Fitting a nanobody to a bacterial DUF2971 protein

This site on a bacterial DUF2971 domain-containing protein poses a mixed chemical problem. Oily side chains lie near loops rich in acids, and one acid sits directly beside an arginine. A binder must cover the oily part while accommodating both kinds of charge. Every structure and outcome here is computed, and nothing has been measured.

The target: MKLYKYKSLANLWHVLDLVLNQRLYCAHWSTLNDPLEGRYEIFLGNKPSKLESIMVSRIEQARNGFRIASLSAAATNFLLWSHYADGHKGVAIEVDIPEDHPELTKVTYSPFSSIFSEKAQTQEDMRHLFNGKGEEWAYEEEYRIITDRQYFDLPSKPSRLLLGPMVPDEQAALLRKALFGHIEIVTMELDRMQGILVVVGPTPSLQPSMQALGVVGG

The starting nanobody: QVQLVESGGGVVQPGRSLRLSCAASGSTDNIFIIGWYRQAPGKQRELVASIITPIGNINYADSVKGRFTISRDNSKNTMYLQMNSLKPEDTAVYYCYARPSLSGSTRVTEENHYWGQGTQVTVSS

Structure prediction before any mutation:
Amino acid sequence: MKLYKYKSLANLWHVLDLVLNQRLYCAHWSTLNDPLEGRYEIFLGNKPSKLESIMVSRIEQARNGFRIASLSAAATNFLLWSHYADGHKGVAIEVDIPEDHPELTKVTYSPFSSIFSEKAQTQEDMRHLFNGKGEEWAYEEEYRIITDRQYFDLPSKPSRLLLGPMVPDEQAALLRKALFGHIEIVTMELDRMQGILVVVGPTPSLQPSMQALGVVGG
Amino acid sequence: QVQLVESGGGVVQPGRSLRLSCAASGSTDNIFIIGWYRQAPGKQRELVASIITPIGNINYADSVKGRFTISRDNSKNTMYLQMNSLKPEDTAVYYCYARPSLSGSTRVTEENHYWGQGTQVTVSS
Repeated sequence: MKLYKYKSLANLWHVLDLVLNQRLYCAHWSTLNDPLEGRYEIFLGNKPSKLESIMVSRIEQARNGFRIASLSAAATNFLLWSHYADGHKGVAIEVDIPEDHPELTKVTYSPFSSIFSEKAQTQEDMRHLFNGKGEEWAYEEEYRIITDRQYFDLPSKPSRLLLGPMVPDEQAALLRKALFGHIEIVTMELDRMQGILVVVGPTPSLQPSMQALGVVGG
Repeated sequence: QVQLVESGGGVVQPGRSLRLSCAASGSTDNIFIIGWYRQAPGKQRELVASIITPIGNINYADSVKGRFTISRDNSKNTMYLQMNSLKPEDTAVYYCYARPSLSGSTRVTEENHYWGQGTQVTVSS
């Protein structure tokens, strides 16, 4: 299935590593910066109960056992580009991962739930902690790689790099030069009438039109 | 080294149930993924269900969701696949699968994948 990894161009090396080494960096759970992700927070006082301490220890032990890479099935959603591609100044890298890959999971979305109950002791509850988000995040269409490895080797070569509509011409030109022959690079444009992003096709060489939006390095 | 032995395969009528078992032995302390794959004649091996053991994350193929249930008994080092509402399309050899943790390794090889011998499941009227 086609999935998208959104990235800032603030560190070009991470983009090049993904494309050229055909791998996804998988972060340790404790380093993720989204405080609302999974809604697994447990609030303890200064002297937690024995049950609360056991729950925290089980959650921490599970977190130490794996790493995560986040992907989206959506390539055209305005909010994803705003939040995860440096305000449309970044990129999305299109990868192809078998839908049934054992390390790939689809995030489940539900009404607000806090795992602040004693019921978070079961394996089912632990699954909700790491695979669930509130319904307000459903627009992300998130998939996760859950692995024990620092890098997930992509089963196939990344197919496209989607340039955000606000990528500076100098950065776009550098990317096209650095990745020449390794990946198809396409430019996105904001469709203001629909509030989504669309892929801009290449303009014929003698008919400059949509291509003037920076696809040929501006 | 991990050894995997499947059991519980057989011939059943459509709409019936089977339960597959996979007993694991050997160096089982460091398993990260366990699961079931199947291979029908002339087709590629496909995932049926898997568990990521540290958190119990379960993945099912779309074709079996709602009909099949994977579970694990850690005290017996045994994994199960409960197969309900069986269809002729479920006819295949079913393989137990395990992959050890690779957190201390920088490479992945075929030697890191452990497979059982397989058990035949046949669904026919």

Numbering runs sequentially along each chain, without an antibody scheme. Each variant is built on and compared with the parent, the best design so far.

What does I33→R do in CDR1, where the isoleucine rests against the target's E103? The variant ranks worse and has no reliable pose. A salt bridge looks possible on paper, but arginine may be too long for the space.

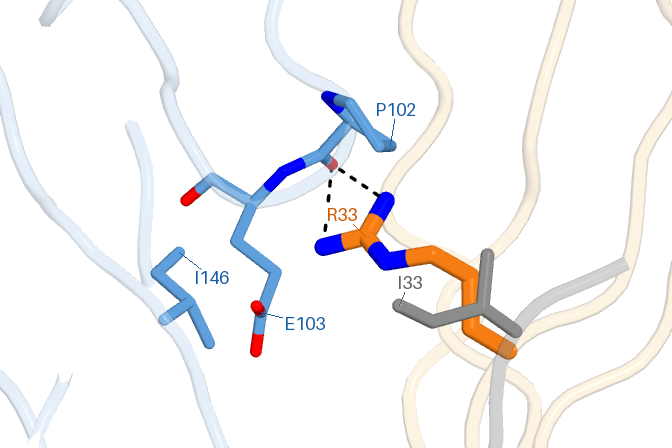
I33→R near target P102, E103 and I146, with the old side chain gray, the new one orange and the target blue. The close-ups each come from a single predicted structure, whose polar contacts are dashed; only those that persist from model to model count as bonds in the text.

How about L102→G in CDR3? The leucine lies against target R149, and its backbone hydrogen-bonds to target D148. Predicted binding is weaker, with an uncertain pose. Glycine keeps the backbone groups but removes the side chain and probably loosens the loop.

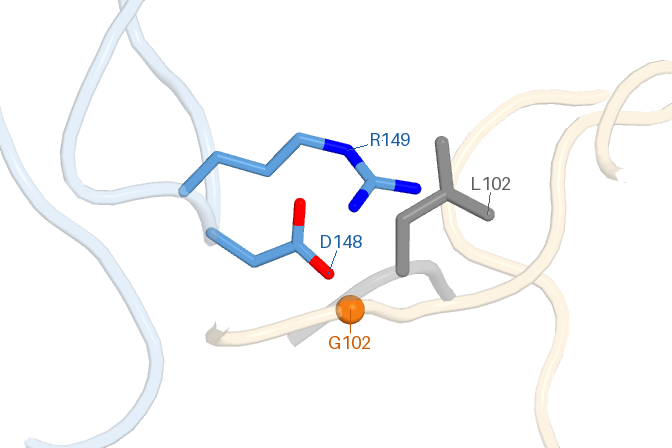
L102→G near target D148 and R149.

What happens with I55→V, N57→G, S101→T and V108→I together? On the target, the old residues respectively contact F66, F130 and I146, hydrogen-bond to N131, hydrogen-bond to D148, and touch R149. This is a poorer predicted binder, with no dependable placement. Reduced oily contact or the missing amide could matter, but the four changes cannot be separated.

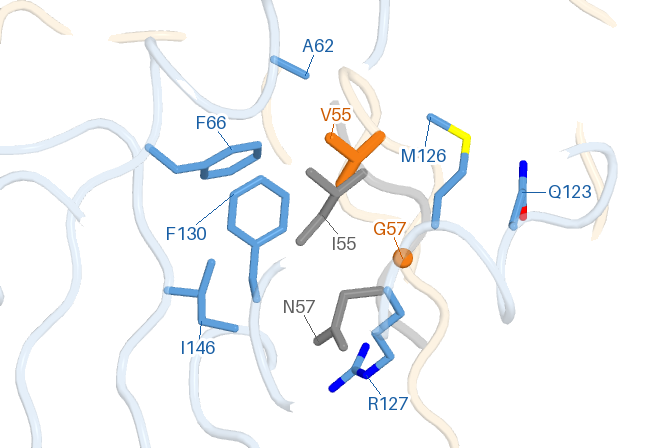
I55→V and N57→G, with target F66, M126, F130 and I146.

And the combination I52→Y, I55→M, R99→N and V108→K? Both isoleucines touch target I146, with I55 also reaching F66 and F130. The binder's R99 forms salt bridges with target E103 and D148, and its V108 meets target R149. The modelled interaction gets weaker and the pose is unresolved. Lost salt bridges and a lysine near an arginine are plausible causes, though neither is isolated.

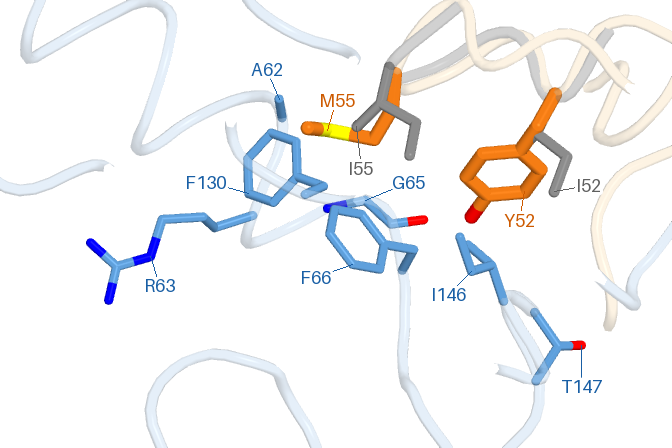
I55→M and I52→Y laid onto the parent's pose, near target F66, F130 and I146.

What comes of F32→N, replacing a CDR1 ring that sits against target F66, T147 and D148? It ranks worse, without a trustworthy pose. A small amide probably cannot replace that broad, nonpolar face.

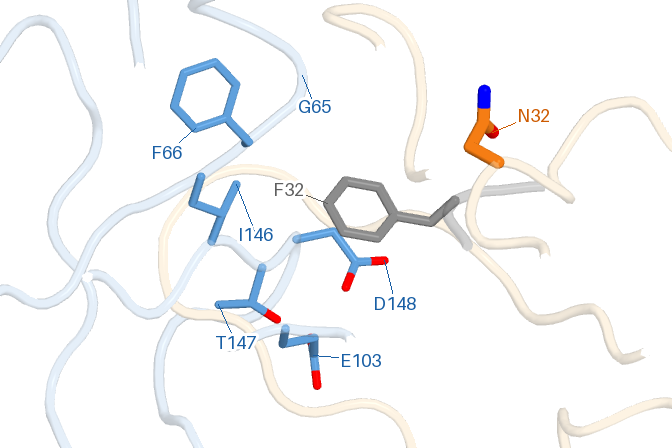
F32→N laid onto the parent's pose, near target F66, T147 and D148.

Where does R99→S lead? This CDR3 arginine pairs with target E103 and D148, but also lies near the like-charged target R149. Predicted binding weakens, and the complex is uncertain. The two salt bridges seem to outweigh any repulsion.

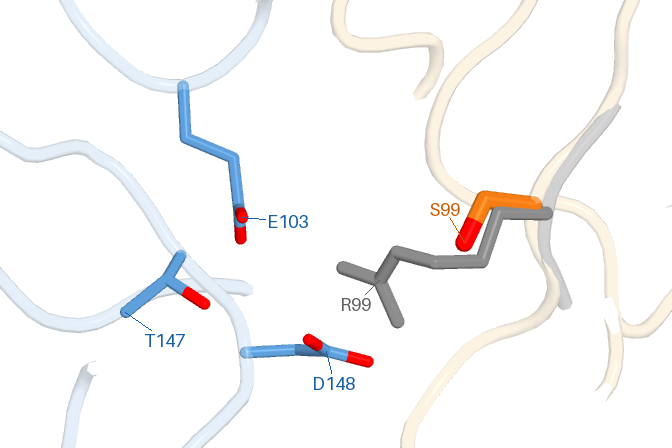
R99→S laid onto the parent's pose, near target E103 and D148.

How does I33→T fare, swapping the isoleucine beside target E103 for a smaller, polar residue? It is a poorer predicted binder with no settled pose. Since arginine also ranks worse, this position may prefer a compact hydrocarbon, even next to an acid.

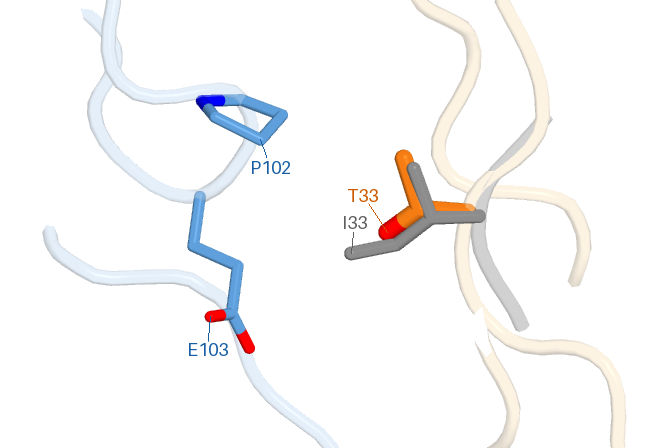
I33→T laid onto the parent's pose, near target P102 and E103.

What about N59→I in CDR2, where the asparagine hydrogen-bonds to the backbone of target H101? The variant ranks worse and cannot be placed reliably. Isoleucine's side chain cannot make that bond, which may explain the result.

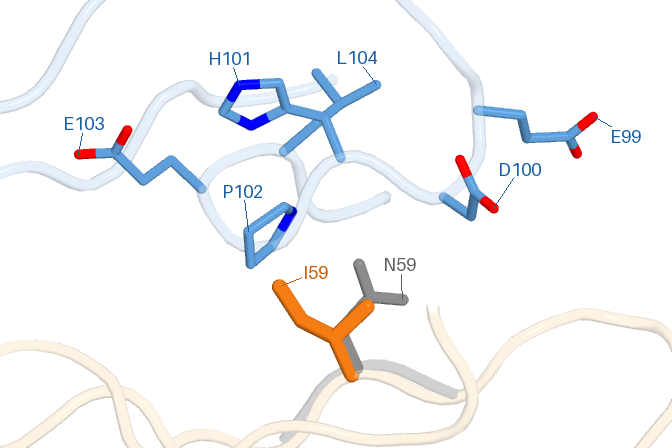
N59→I laid onto the parent's pose, near target D100, H101 and P102.

What follows from R99→M, which puts a long, neutral chain in place of the arginine bridging target E103 and D148? The modelled interaction weakens, leaving the pose in doubt. Together with the serine result, this suggests that the position needs charge as well as reach.

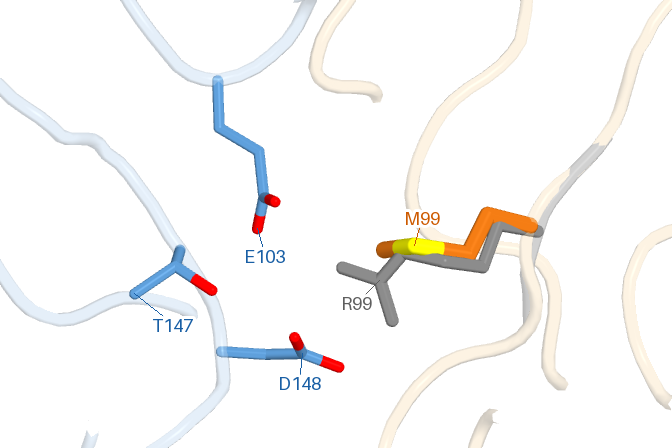
R99→M laid onto the parent's pose, near target E103 and D148.

How does N59→F do, with a ring replacing the amide bonded to the backbone of target H101? Predicted binding is weaker, and no clear pose emerges. Two differently shaped nonpolar residues now rank below asparagine, pointing to a need for hydrogen bonding.

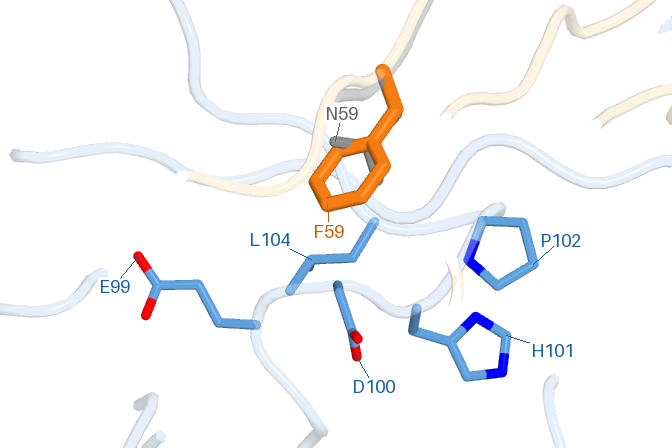
N59→F laid onto the parent's pose, near target D100, H101 and P102.

What does G104→P do to a CDR3 glycine with no steady target contact? The variant ranks far better and becomes the parent. The proline forms a backbone-to-backbone hydrogen bond with target Q150, while the binder's S101 loses its bond to target D148. Proline restricts backbone rotation, so it probably holds the loop in a shape that suits the target.

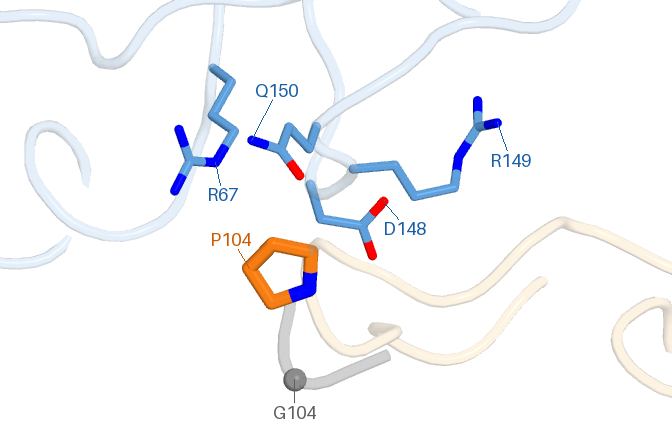
G104→P with the old binder laid onto the new pose, near target R67, R149 and Q150.

And T106→Q, at a CDR3 threonine that only grazes target R149? Predicted binding is stronger, so this change is kept too. The glutamine makes just as little contact. Elsewhere, the backbone of binder I55 gains a hydrogen bond to target Q123, binder N59 shifts a backbone-directed bond from target D100 to P102, and binder I52 leaves target I146. These contacts do not clearly explain the gain.

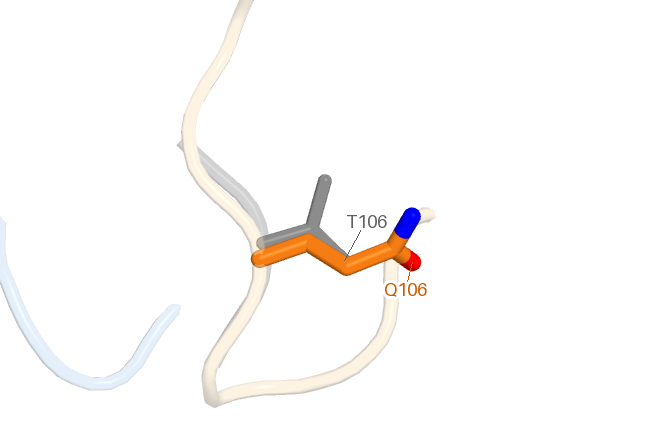
T106→Q, with no target residue close enough to be drawn.

What is the effect of S50→K, where the CDR2 serine nestles against target P102? It ranks worse. The lysine hydrogen-bonds to target T105 and the backbone of target P102 and L104, and the binder's Y37 and R45 engage target D100. However, binder L47 and I52 lose contact with target P102, and I52 also leaves E103. The new polar bonds may not repay the disturbed fit.

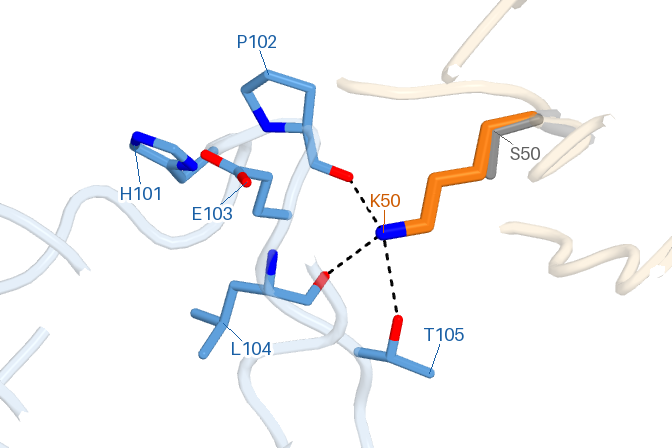
S50→K with the old binder laid onto the new pose, near target P102, L104 and T105.

What if I33→L, N57→L, L102→G and P104→G arrive together? In the parent, I33 touches target P102 and E103, N57 bonds to target N131, and L102 holds target D148 and R149. The proline meets target R67 and bonds to Q150. The modelled interaction gets far weaker, with no credible pose. Both glycines ranked below their alternatives in earlier single comparisons, so a looser CDR3 is a likely contributor, though each change's share is unknown.

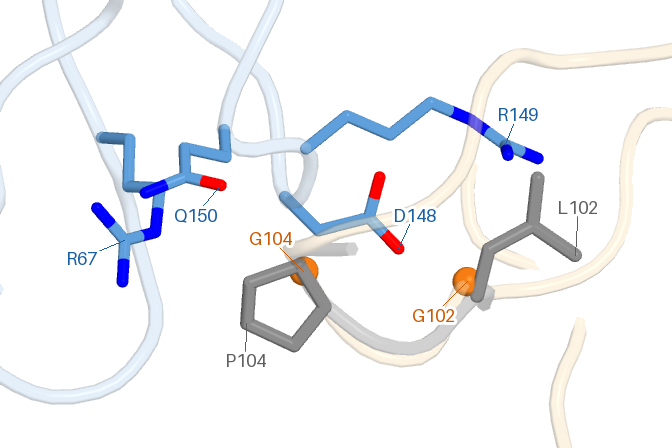
P104→G and L102→G near target R67, D148, R149 and Q150.

How does S101→W fare, now that the serine merely brushes target D148? It ranks about the same, and the parent stays. The tryptophan covers target G65, F66 and D148, and binder F32, P54 and I55 add contacts, but I55 loses its backbone bond to target Q123. Gains and losses may cancel.

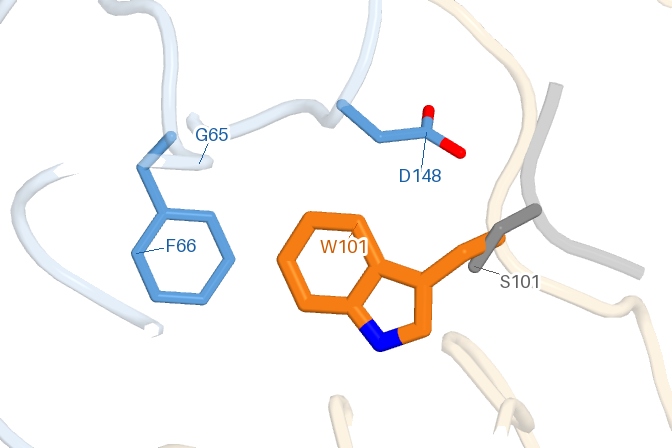
S101→W near target G65, F66 and D148.

What about N30→D, I34→M, P54→L and S101→W together? The first two positions have no steady target contact, P54 skims target A62, G65 and F66, and S101 skims target D148. This variant is a better predicted binder, and all four changes are kept. The leucine lies against target R58, Q61, A62 and F66, and the tryptophan again covers G65, F66 and D148. The backbone of binder T53 takes over from I55 in bonding to target Q123, while D30 and M34 stay out of steady contact. Leucine's reach along the target helix is a plausible contributor, since tryptophan alone made no clear difference, but its effect is not isolated.

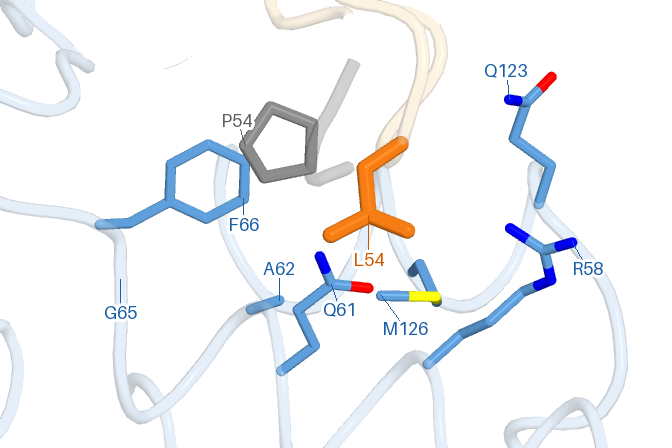
P54→L near target R58, Q61, A62 and F66.

That variant is the best overall. It carries N30→D, I34→M, P54→L, S101→W, G104→P and T106→Q, ranks far better than the start, and has a confidently predicted interface.

Its sequence: QVQLVESGGGVVQPGRSLRLSCAASGSTDDIFIMGWYRQAPGKQRELVASIITLIGNINYADSVKGRFTISRDNSKNTMYLQMNSLKPEDTAVYYCYARPWLSPSQRVTEENHYWGQGTQVTVSS

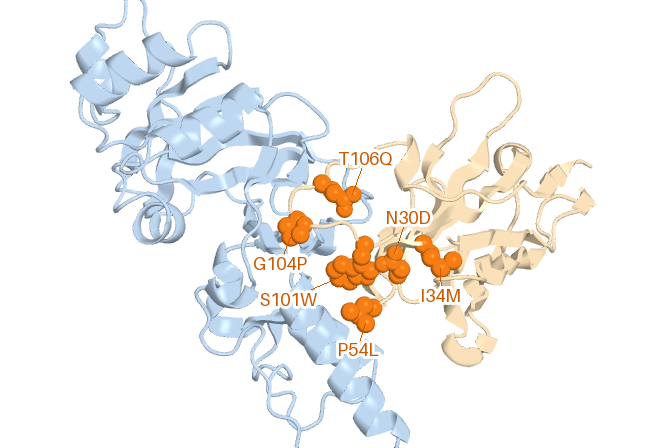
The final complex, with the target pale blue, the binder pale orange and the changed side chains as orange spheres.

The predictions favor nonpolar cover around target F66, supplied by binder F32, I52, L54, I55 and W101, with I55 extending to target M126, F130 and I146. Of these, only F32 has single-change evidence of benefit. They also favor arginine at binder position 99 for target E103 and D148, asparagine at 59 for the target backbone around H101, and isoleucine at 33 and a small residue at 50 against target P102.

In CDR3, the favored binder residues are leucine at 102 against target R149, proline at 104 beside target Q150 and, for unclear reasons, glutamine at 106. The final model also pairs binder N57 with target N131 and binder R107 with target D153, neither tested alone. The predictions argue against glycine at binder 102 or 104, a neutral residue at 99, nonpolar residues at 59, lysine at 50, and polar replacements at 32 or 33.